Designing an antibody against a Corynebacterium DUF3562 protein

An arginine juts from a helix of the target, a DUF3562 domain-containing protein from Corynebacterium, and meets both chains of the starting antibody. Its charged tip can pair with acids, while its flat face and long stem offer surface for packing.

The target sequence: MANNIDFSIIREHALRNIREDLLTEYAGKYDALEINDAFDAVLRAHKNSAVVEDFVPVLVEAEMRDRLREGDLFPAPAAA

The starting antibody: VH: QITLKESGPTLVKPTQTLTLTCTVSGFSVSEVNVHWIRQPPGKALEWLGVIEYDDDKYYNAAFMSRLTITKDNSKNQVVLTMNNMDPVDTATYYCARGWLSLPIFGYWGQGTLVTVSS VL: DIQMTQSPSSLSASVGDRVTITCKASQDISKYLAWYQQKPGKAPKLLIYDASTRFTGVPDRFSGSGYGTDFTFTISSLQPEDIATYFCQQDYDYTPTFGQGTKLEIK

Predicted starting complex, target first:
């Protein structure tokens, strides 16, 4: 676990940059907290199911961009 | 709004085990990462460790041998256990929330001072 | 562990002054540095992350800059309520480390 930290750091920094890009690109369309909460939900789902961890950032960005384009960041809480 | 509050003993004798509880509200501990950070009087903050939303744990190597972080989802609490306390462990202990890929601490508990002395 | 060294350890300044504090990392940490304000008896408050990004609700007079190993925190016009200890934190790796702090006082 500690010996794999360099690859883990690269993935974390990629995720960090994606989060910032989305916050910047969609500023004014969504609350920053909404984007951050949705990002964490999407990231949790992909980390839990990932066979290859190096693909997690790509999968998270793709799903986040789909949600942002469709206007459905957080579907389950909206039903309530 | 997210709040965090530390609770536990304020005085511990050398060699005893410290147990601190962080009670979280506003979010589930199954959805956030909760960190423990301490500050000896007049000194820098020291990161102790994290329990992630999925129960993965990472500890500062300096404390790893005597540190355990667990959580209780039903009470929405995170528990720090630190064995073999020594007077140098006297500090204010904080729990704090970070985001999943962003270990910066936007939300902190008020802190609890733990004194280790005979 | 990545060591964070701050300068100065303490600083006296007048209301309205420009205040500058520096933080040096023992290795390249890219932009992954945060700044905190801590008032006596209180938990730290996050001001800046990613070297220069202000956290929500943080006044414009607080700013940060730097990349790699050398980072600067600036208060453009010191206010009475800015009396505090300021410290940096790297979040480049899984073991965050903190600077020793700079105590800021009004003269």
């Amino acid at each position: 676990m500690a010996n794999n930290i360099d690859f883990s750091i690269i993935r974390e920094h990629a995720l960090r940059n994606i989060r910032e890009d989305l916050l910047t690109e969609y500023a004014g369309k969504y609350d920053a907290l909404e984007i951050n909460d949705a990002f964490d939900a999407v990231l949790r789902a992909h980390k839990n199911s990932a066979v290859v961890e190096d693909f997690v950032p790509v999968l998270v960005e793709a799903e986040m961009r789909d949600r942002l384009r469709e206007g459905d960041l957080f579907p389950a809480p909206a039903a309530a | 709004q997210i709040t965090l509050k530390e609770s536990g003993p304020t005085l511990v004798k050398p060699t005893q085990t410290l147990t601190l509880t962080c009670t979280v509200s506003g979010f589930s501990v199954s959805e956030v990462n909760v960190h423990w950070i301490r500050q000896p009087p007049g000194k820098a903050l020291e990161w102790l460790g994290v329990i992630e939303y999925d129960d993965d744990k990472y500890y500062n190597a300096a404390f790893m041998s005597r540190l355990t972080i667990t959580k209780d989802n039903s009470k929405n609490q995170v528990v720090l256990t630190m064995n073999n306390m020594d007077p140098v462990d006297t500090a204010t202990y904080y729990c704090a929330r970070g985001w999943l890929s962003l270990p910066i601490f936007g939300y902190w508990g008020q802190g609890t001072l733990v004194t280790v002395s005979s | 562990d990545i060591q964070m060294t701050q300068s100065p350890s303490s600083l006296s300044a007048s209301v309205g002054d420009r205040v500058t504090i520096t933080c040096k990392a023992s290795q390249d940490i890219s932009k992954y540095l945060a700044w905190y304000q801590q008032k006596p008896g209180k938990a730290p408050k996050l001001l800046i992350y990613d070297a220069s990004t202000r956290f929500t609700g943080v006044p414009d007079r607080f700013s940060g800059s730097g990349y790699g190993t050398d980072f600067t925190f600036t208060i453009s016009s010191l206010q009475p309520e800015d009396i505090a200890t300021y410290f940096c934190q790297q979040d480049y790796d899984y073991t965050p480390t903190f600077g020793q702090g700079t105590k800021l006082e009004i003269k």

Every structure and outcome here comes from computation, and none from experiment. Antibody residues carry the prefix VH or VL, and all others belong to the target. Numbering runs sequentially along each chain. Each candidate is compared with the baseline, the best design so far.

What happens with VH P103I, in CDR-H3? The change is predicted to be neutral. Proline only grazes Arg16, and isoleucine does the same. Although VH Tyr107 gains contact with Leu33 and VL Asp91 adds a backbone hydrogen bond to Arg16, the baseline stays.

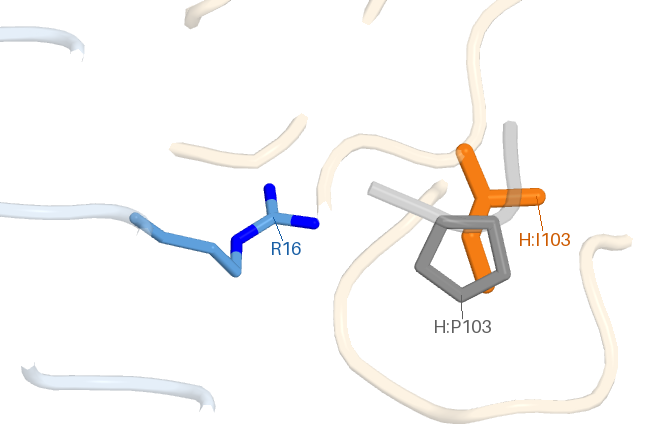
VH P103I beside Arg16, with the old side chain gray, the new one orange and the target's residues blue. These views use one predicted model apiece and draw its polar contacts as dashes; only those that persist from model to model count as bonds in the text.

How does VL Y94H fare in CDR-L3? It ranks about the same and is set aside. Tyrosine hydrogen-bonds to Ser8, whereas histidine rests against Ile9, apparently an even trade.

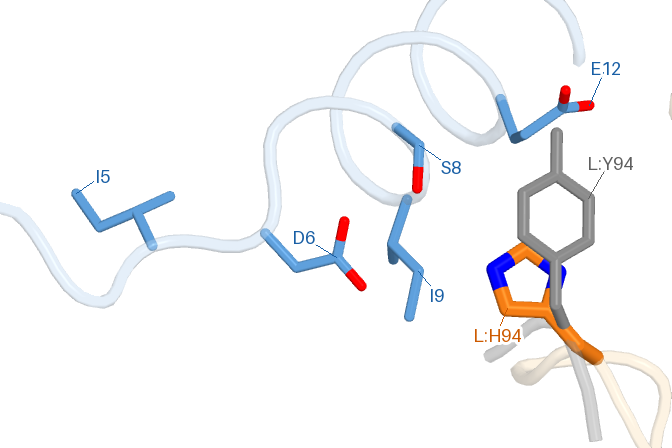
VL Y94H near Ser8, Ile9 and Glu12.

Does shortening an acid in CDR-H1, with VH E31D, matter? It is predicted to be harmless, but is not adopted. Both acids lie against Arg44 and make a backbone hydrogen bond to it. Aspartate adds a salt bridge, which may earn little because water competes for charged groups.

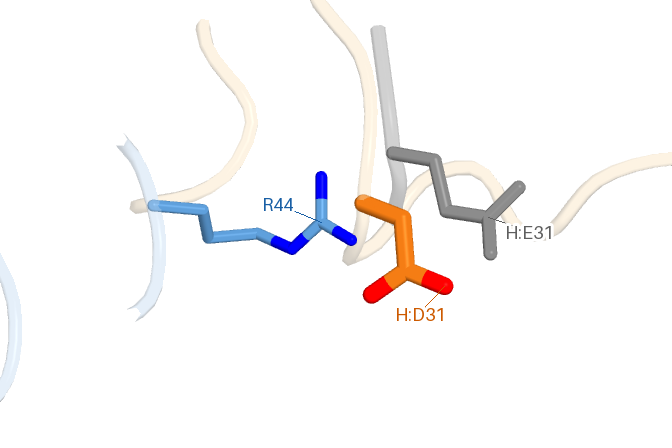
VH E31D beside Arg44.

What about two new charges in CDR-H3, VH L102D/Y107R? This candidate ranks far worse. The leucine leans on Arg16 and the tyrosine brushes Leu33, but the altered antibody cannot be placed reliably, so its contacts offer no explanation. An acid near an arginine evidently guarantees nothing, though either change could be responsible.

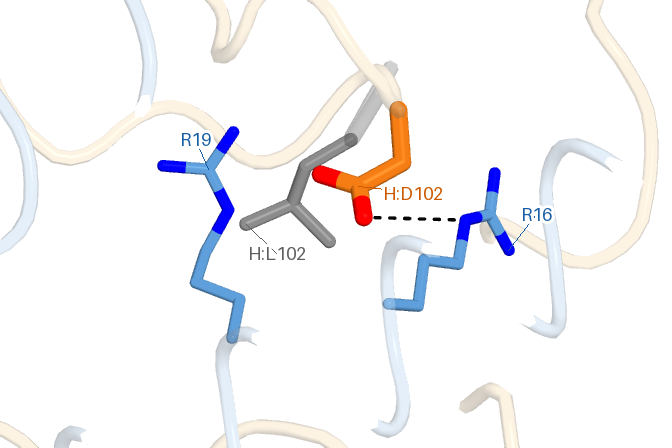
VH L102D with Arg16 and Arg19.

And VH Y53R/VL Y92P, in CDR-H2 and CDR-L3? The pair is predicted to be strongly deleterious. In the baseline, VH Tyr53 covers Arg44 and hydrogen-bonds to Asn48, while VL Tyr92 meets His13 through packing and a backbone hydrogen bond. No trustworthy arrangement emerges afterward. Arginine might repel Arg44, and proline might distort its loop.

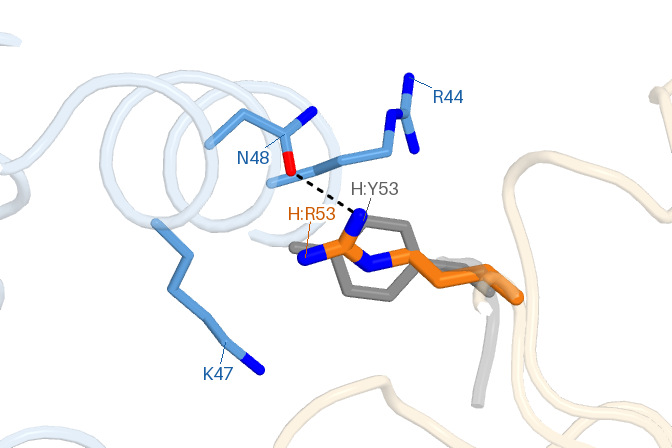
VH Y53R with Arg44, Lys47 and Asn48.

What does VH Y53W do at the same CDR-H2 position? It ranks better and becomes the baseline. Tryptophan gives up the hydrogen bond to Asn48 but spreads across Arg44, Lys47 and Asn48, and VL Asp91 gains a backbone hydrogen bond to Arg16. Covering the long stems of these polar side chains seems worth more than the lost bond.

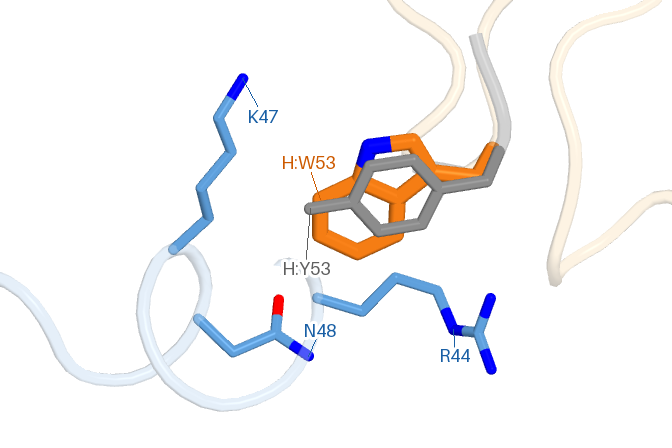
VH Y53W with Arg44, Lys47 and Asn48.

How does CDR-H3 respond to VH L102W? The change is predicted to be beneficial and is carried forward. Leucine by now touches both Arg16 and Arg19, and tryptophan keeps those partners, while VL Asp50 settles against Glu20. A broad aromatic ring plausibly suits the flat, positive ends of arginines better than leucine does.

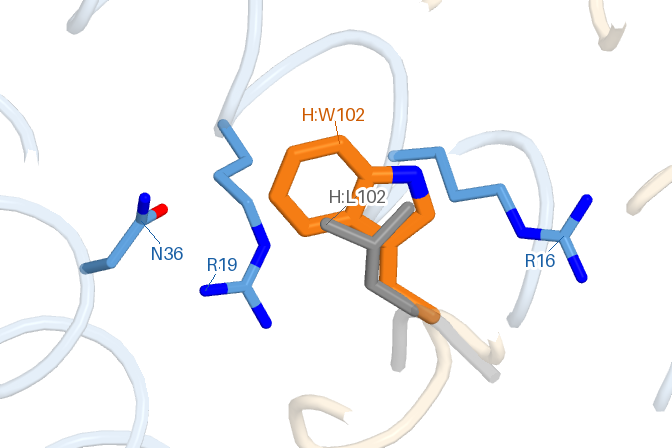
VH L102W with Arg16, Arg19 and Asn36.

What follows from VH F27W/VL Y32L, in the first loop of each chain? The candidate ranks far worse. VH Trp27 presses on Asp37, which phenylalanine hardly reaches. VL Tyr32, however, lies against His13 and Arg16 and hydrogen-bonds to Asn17, and leucine keeps only the Arg16 contact. VL Lys31 also loses its bond to Asn17. New salt bridges elsewhere, to Asp40 and Arg16, do not compensate.

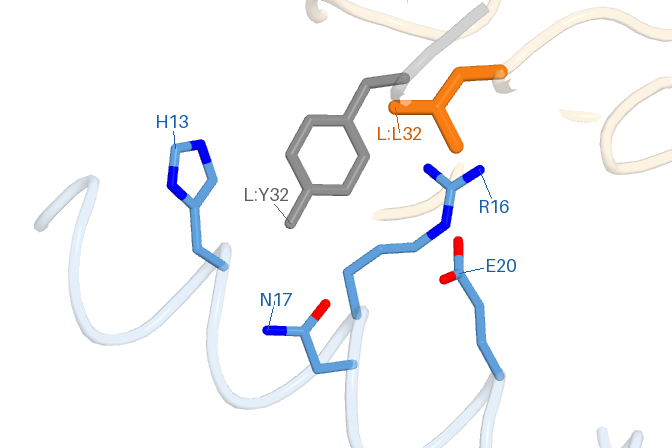
VL Y32L with His13, Arg16, Asn17 and Glu20.

Where does VL Y32S/T56Y land? It is predicted to be very harmful. Serine holds none of the tyrosine's contacts, and neighboring hydrogen bonds to Asn17 and His13 disappear, although VL Tyr56 in CDR-L2 makes fuller contact with the target's Asp31. Neither this candidate nor the previous one isolates VL Tyr32, but its removal is their likeliest shared problem.

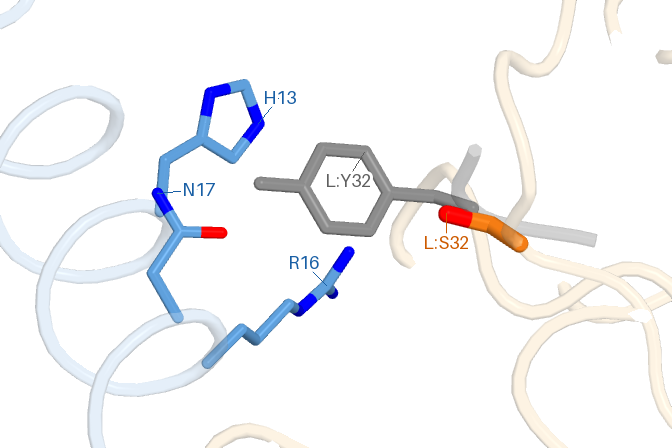
VL Y32S with His13, Arg16 and Asn17.

Suppose two positions become leucine, in VH E31L/W102L? The result ranks worse. VH Leu31 retains the glutamate's contacts with Arg44, and VH Leu102 still meets Arg16 and Arg19, so the partners alone explain little. Undoing the earlier tryptophan gain is the simplest reading, though removing the acid may contribute.

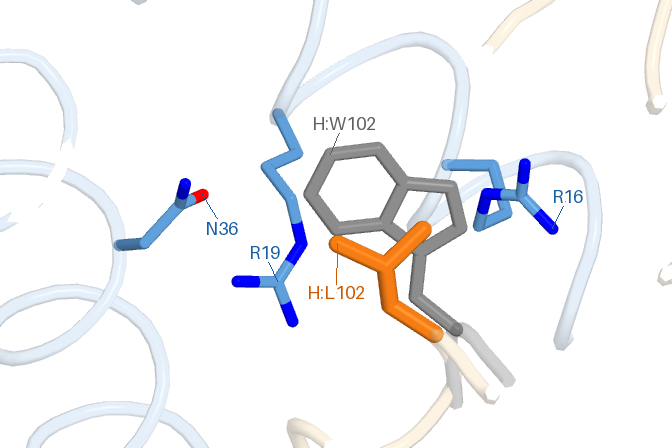
VH W102L with Arg16, Arg19 and Asn36.

What comes of VH E31D/VL D91M? Together they are predicted to be helpful, and both enter the baseline. VH Asp31 again adds a salt bridge to Arg44. In CDR-L3, methionine preserves the backbone hydrogen bond to Arg16, while VH Pro103 and VL Tyr92 gain contacts with that arginine and VH Tyr107 reaches Leu33. Since VH E31D alone is neutral on the starting antibody, the methionine or the combination probably matters.

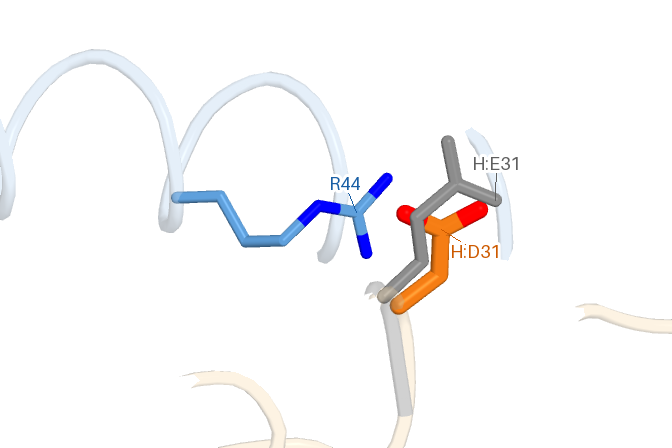
VH E31D beside Arg44.

How does VL M91D/Y94H compare? It ranks worse. Histidine hydrogen-bonds to Ser8 and touches Ile9, where tyrosine now only skims Ser8 and Glu12. Aspartate keeps the backbone bond to Arg16, but VL Tyr92 loses its own. Given the histidine's earlier neutrality, suspicion falls on losing methionine.

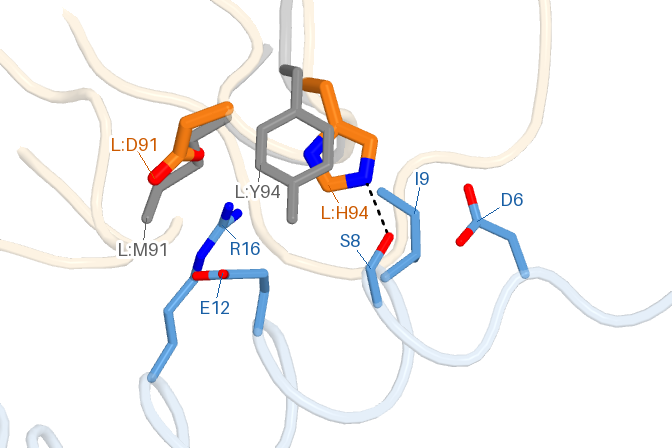
VL M91D/Y94H with Ser8, Ile9, Glu12 and Arg16.

What of VH N33H/VL M91D? This pair is predicted to be deleterious. Neither residue at VH position 33, in CDR-H1, has a lasting target contact. VL Asp91 forms a salt bridge with Arg16, yet VH Pro103 slips off Arg16 and VH Tyr107 off Leu33. The fit around this arginine may count for more than pairing its charge.

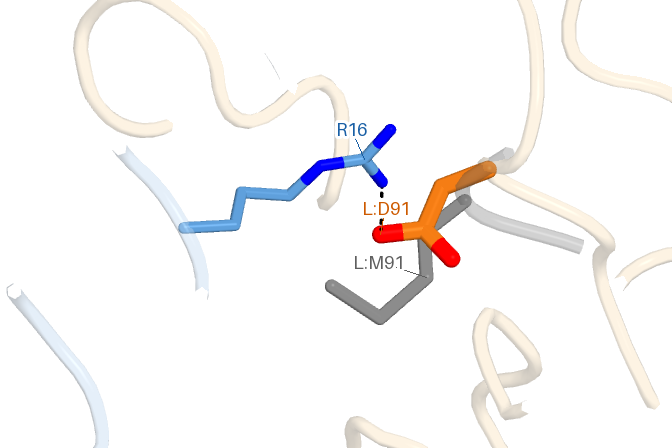
VL M91D beside Arg16.

Does VH I104Y/VL Y94H shift the ranking? It does, for the worse. In CDR-H3, isoleucine has no stable partner and tyrosine just reaches Glu20, while VL His94 engages Ile5, Ser8 and Ile9. VH Trp102 gains contacts with Glu20 and Leu23, but VH Pro103, VH Tyr107 and VL Thr53 lose theirs with Arg16, Leu33 and Glu20, respectively. The bulkier tyrosine may be displacing its loop.

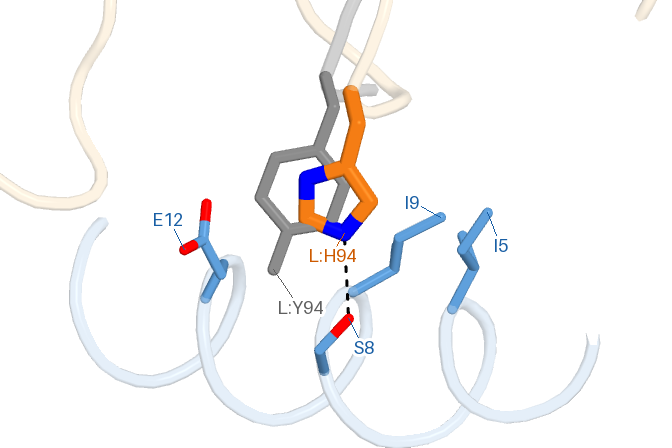
VL Y94H with Ile5, Ser8, Ile9 and Glu12.

What does VH N33H do alone? It is predicted to be neutral and is not kept. The position still has no steady partner, and VH Trp53 loses some packing while contacts with Leu23 and Leu33 appear elsewhere. This points to VL M91D as the costly half of their earlier pairing.

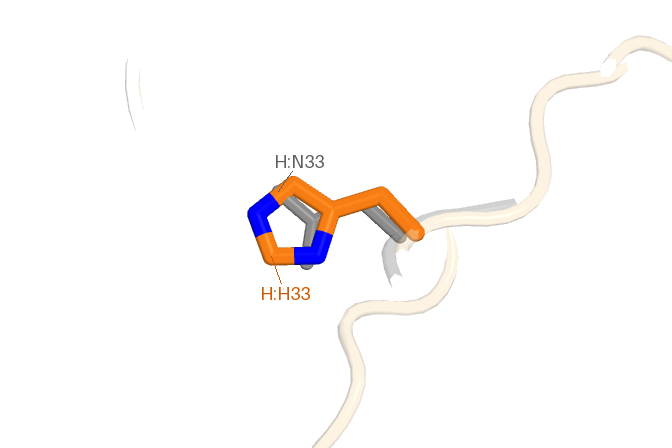
VH N33H, with no target residue close enough to be drawn.

And VL Y94H alone, on the present baseline? It ranks about level, so tyrosine stays. Histidine exchanges faint contacts with Ser8 and Glu12 for one with Ile9, and VH Tyr107 leaves Leu33. The setbacks in its paired candidates therefore probably stem from VL M91D and VH I104Y.

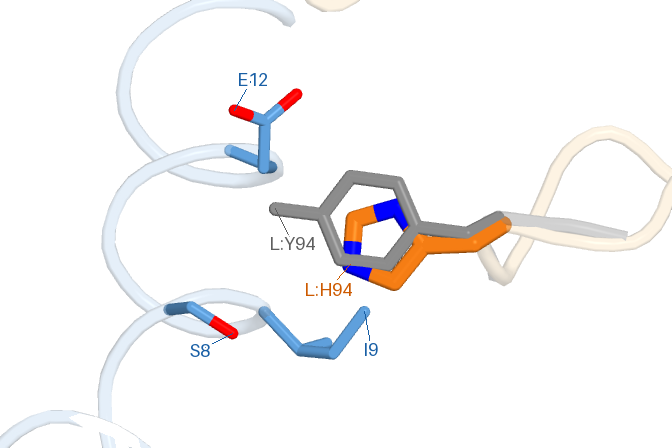
VL Y94H with Ser8, Ile9 and Glu12.

The best design combines VH E31D/Y53W/L102W with VL D91M. It ranks far better than the start, and its interface is predicted with confidence.

Its sequence: VH: QITLKESGPTLVKPTQTLTLTCTVSGFSVSDVNVHWIRQPPGKALEWLGVIEWDDDKYYNAAFMSRLTITKDNSKNQVVLTMNNMDPVDTATYYCARGWLSWPIFGYWGQGTLVTVSS VL: DIQMTQSPSSLSASVGDRVTITCKASQDISKYLAWYQQKPGKAPKLLIYDASTRFTGVPDRFSGSGYGTDFTFTISSLQPEDIATYFCQQMYDYTPTFGQGTKLEIK

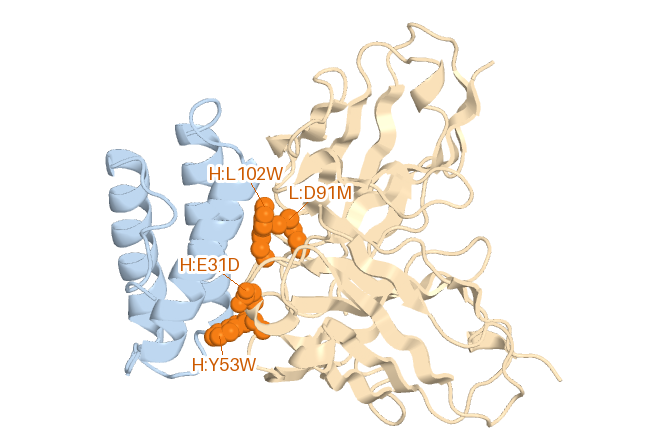
The final complex, with the target pale blue, the antibody pale orange and the side chains that differ from the start as orange spheres.

What, then, does this target want? The predictions favor broad aromatic rings against its basic side chains: tryptophan at VH 53 over Arg44 and Lys47, and at VH 102 against Arg16 and Arg19. Around Arg16 they also favor methionine over aspartate at VL 91, and keeping VL Tyr32 and VL Tyr92, though those tyrosines are changed only in pairs. VH Trp99, Leu100 and Ser101 supply further, untested contacts. Either acid suits VH 31 beside Arg44, and VL 94 accepts tyrosine or histidine.

The predictions disfavor candidates that shrink VL Tyr32, put charges at VH 53 or VH 102, or place tyrosine at VH 104, although each of these lessons comes from paired changes. On this charged surface, an added salt bridge appears to offer less than close packing around the arginines.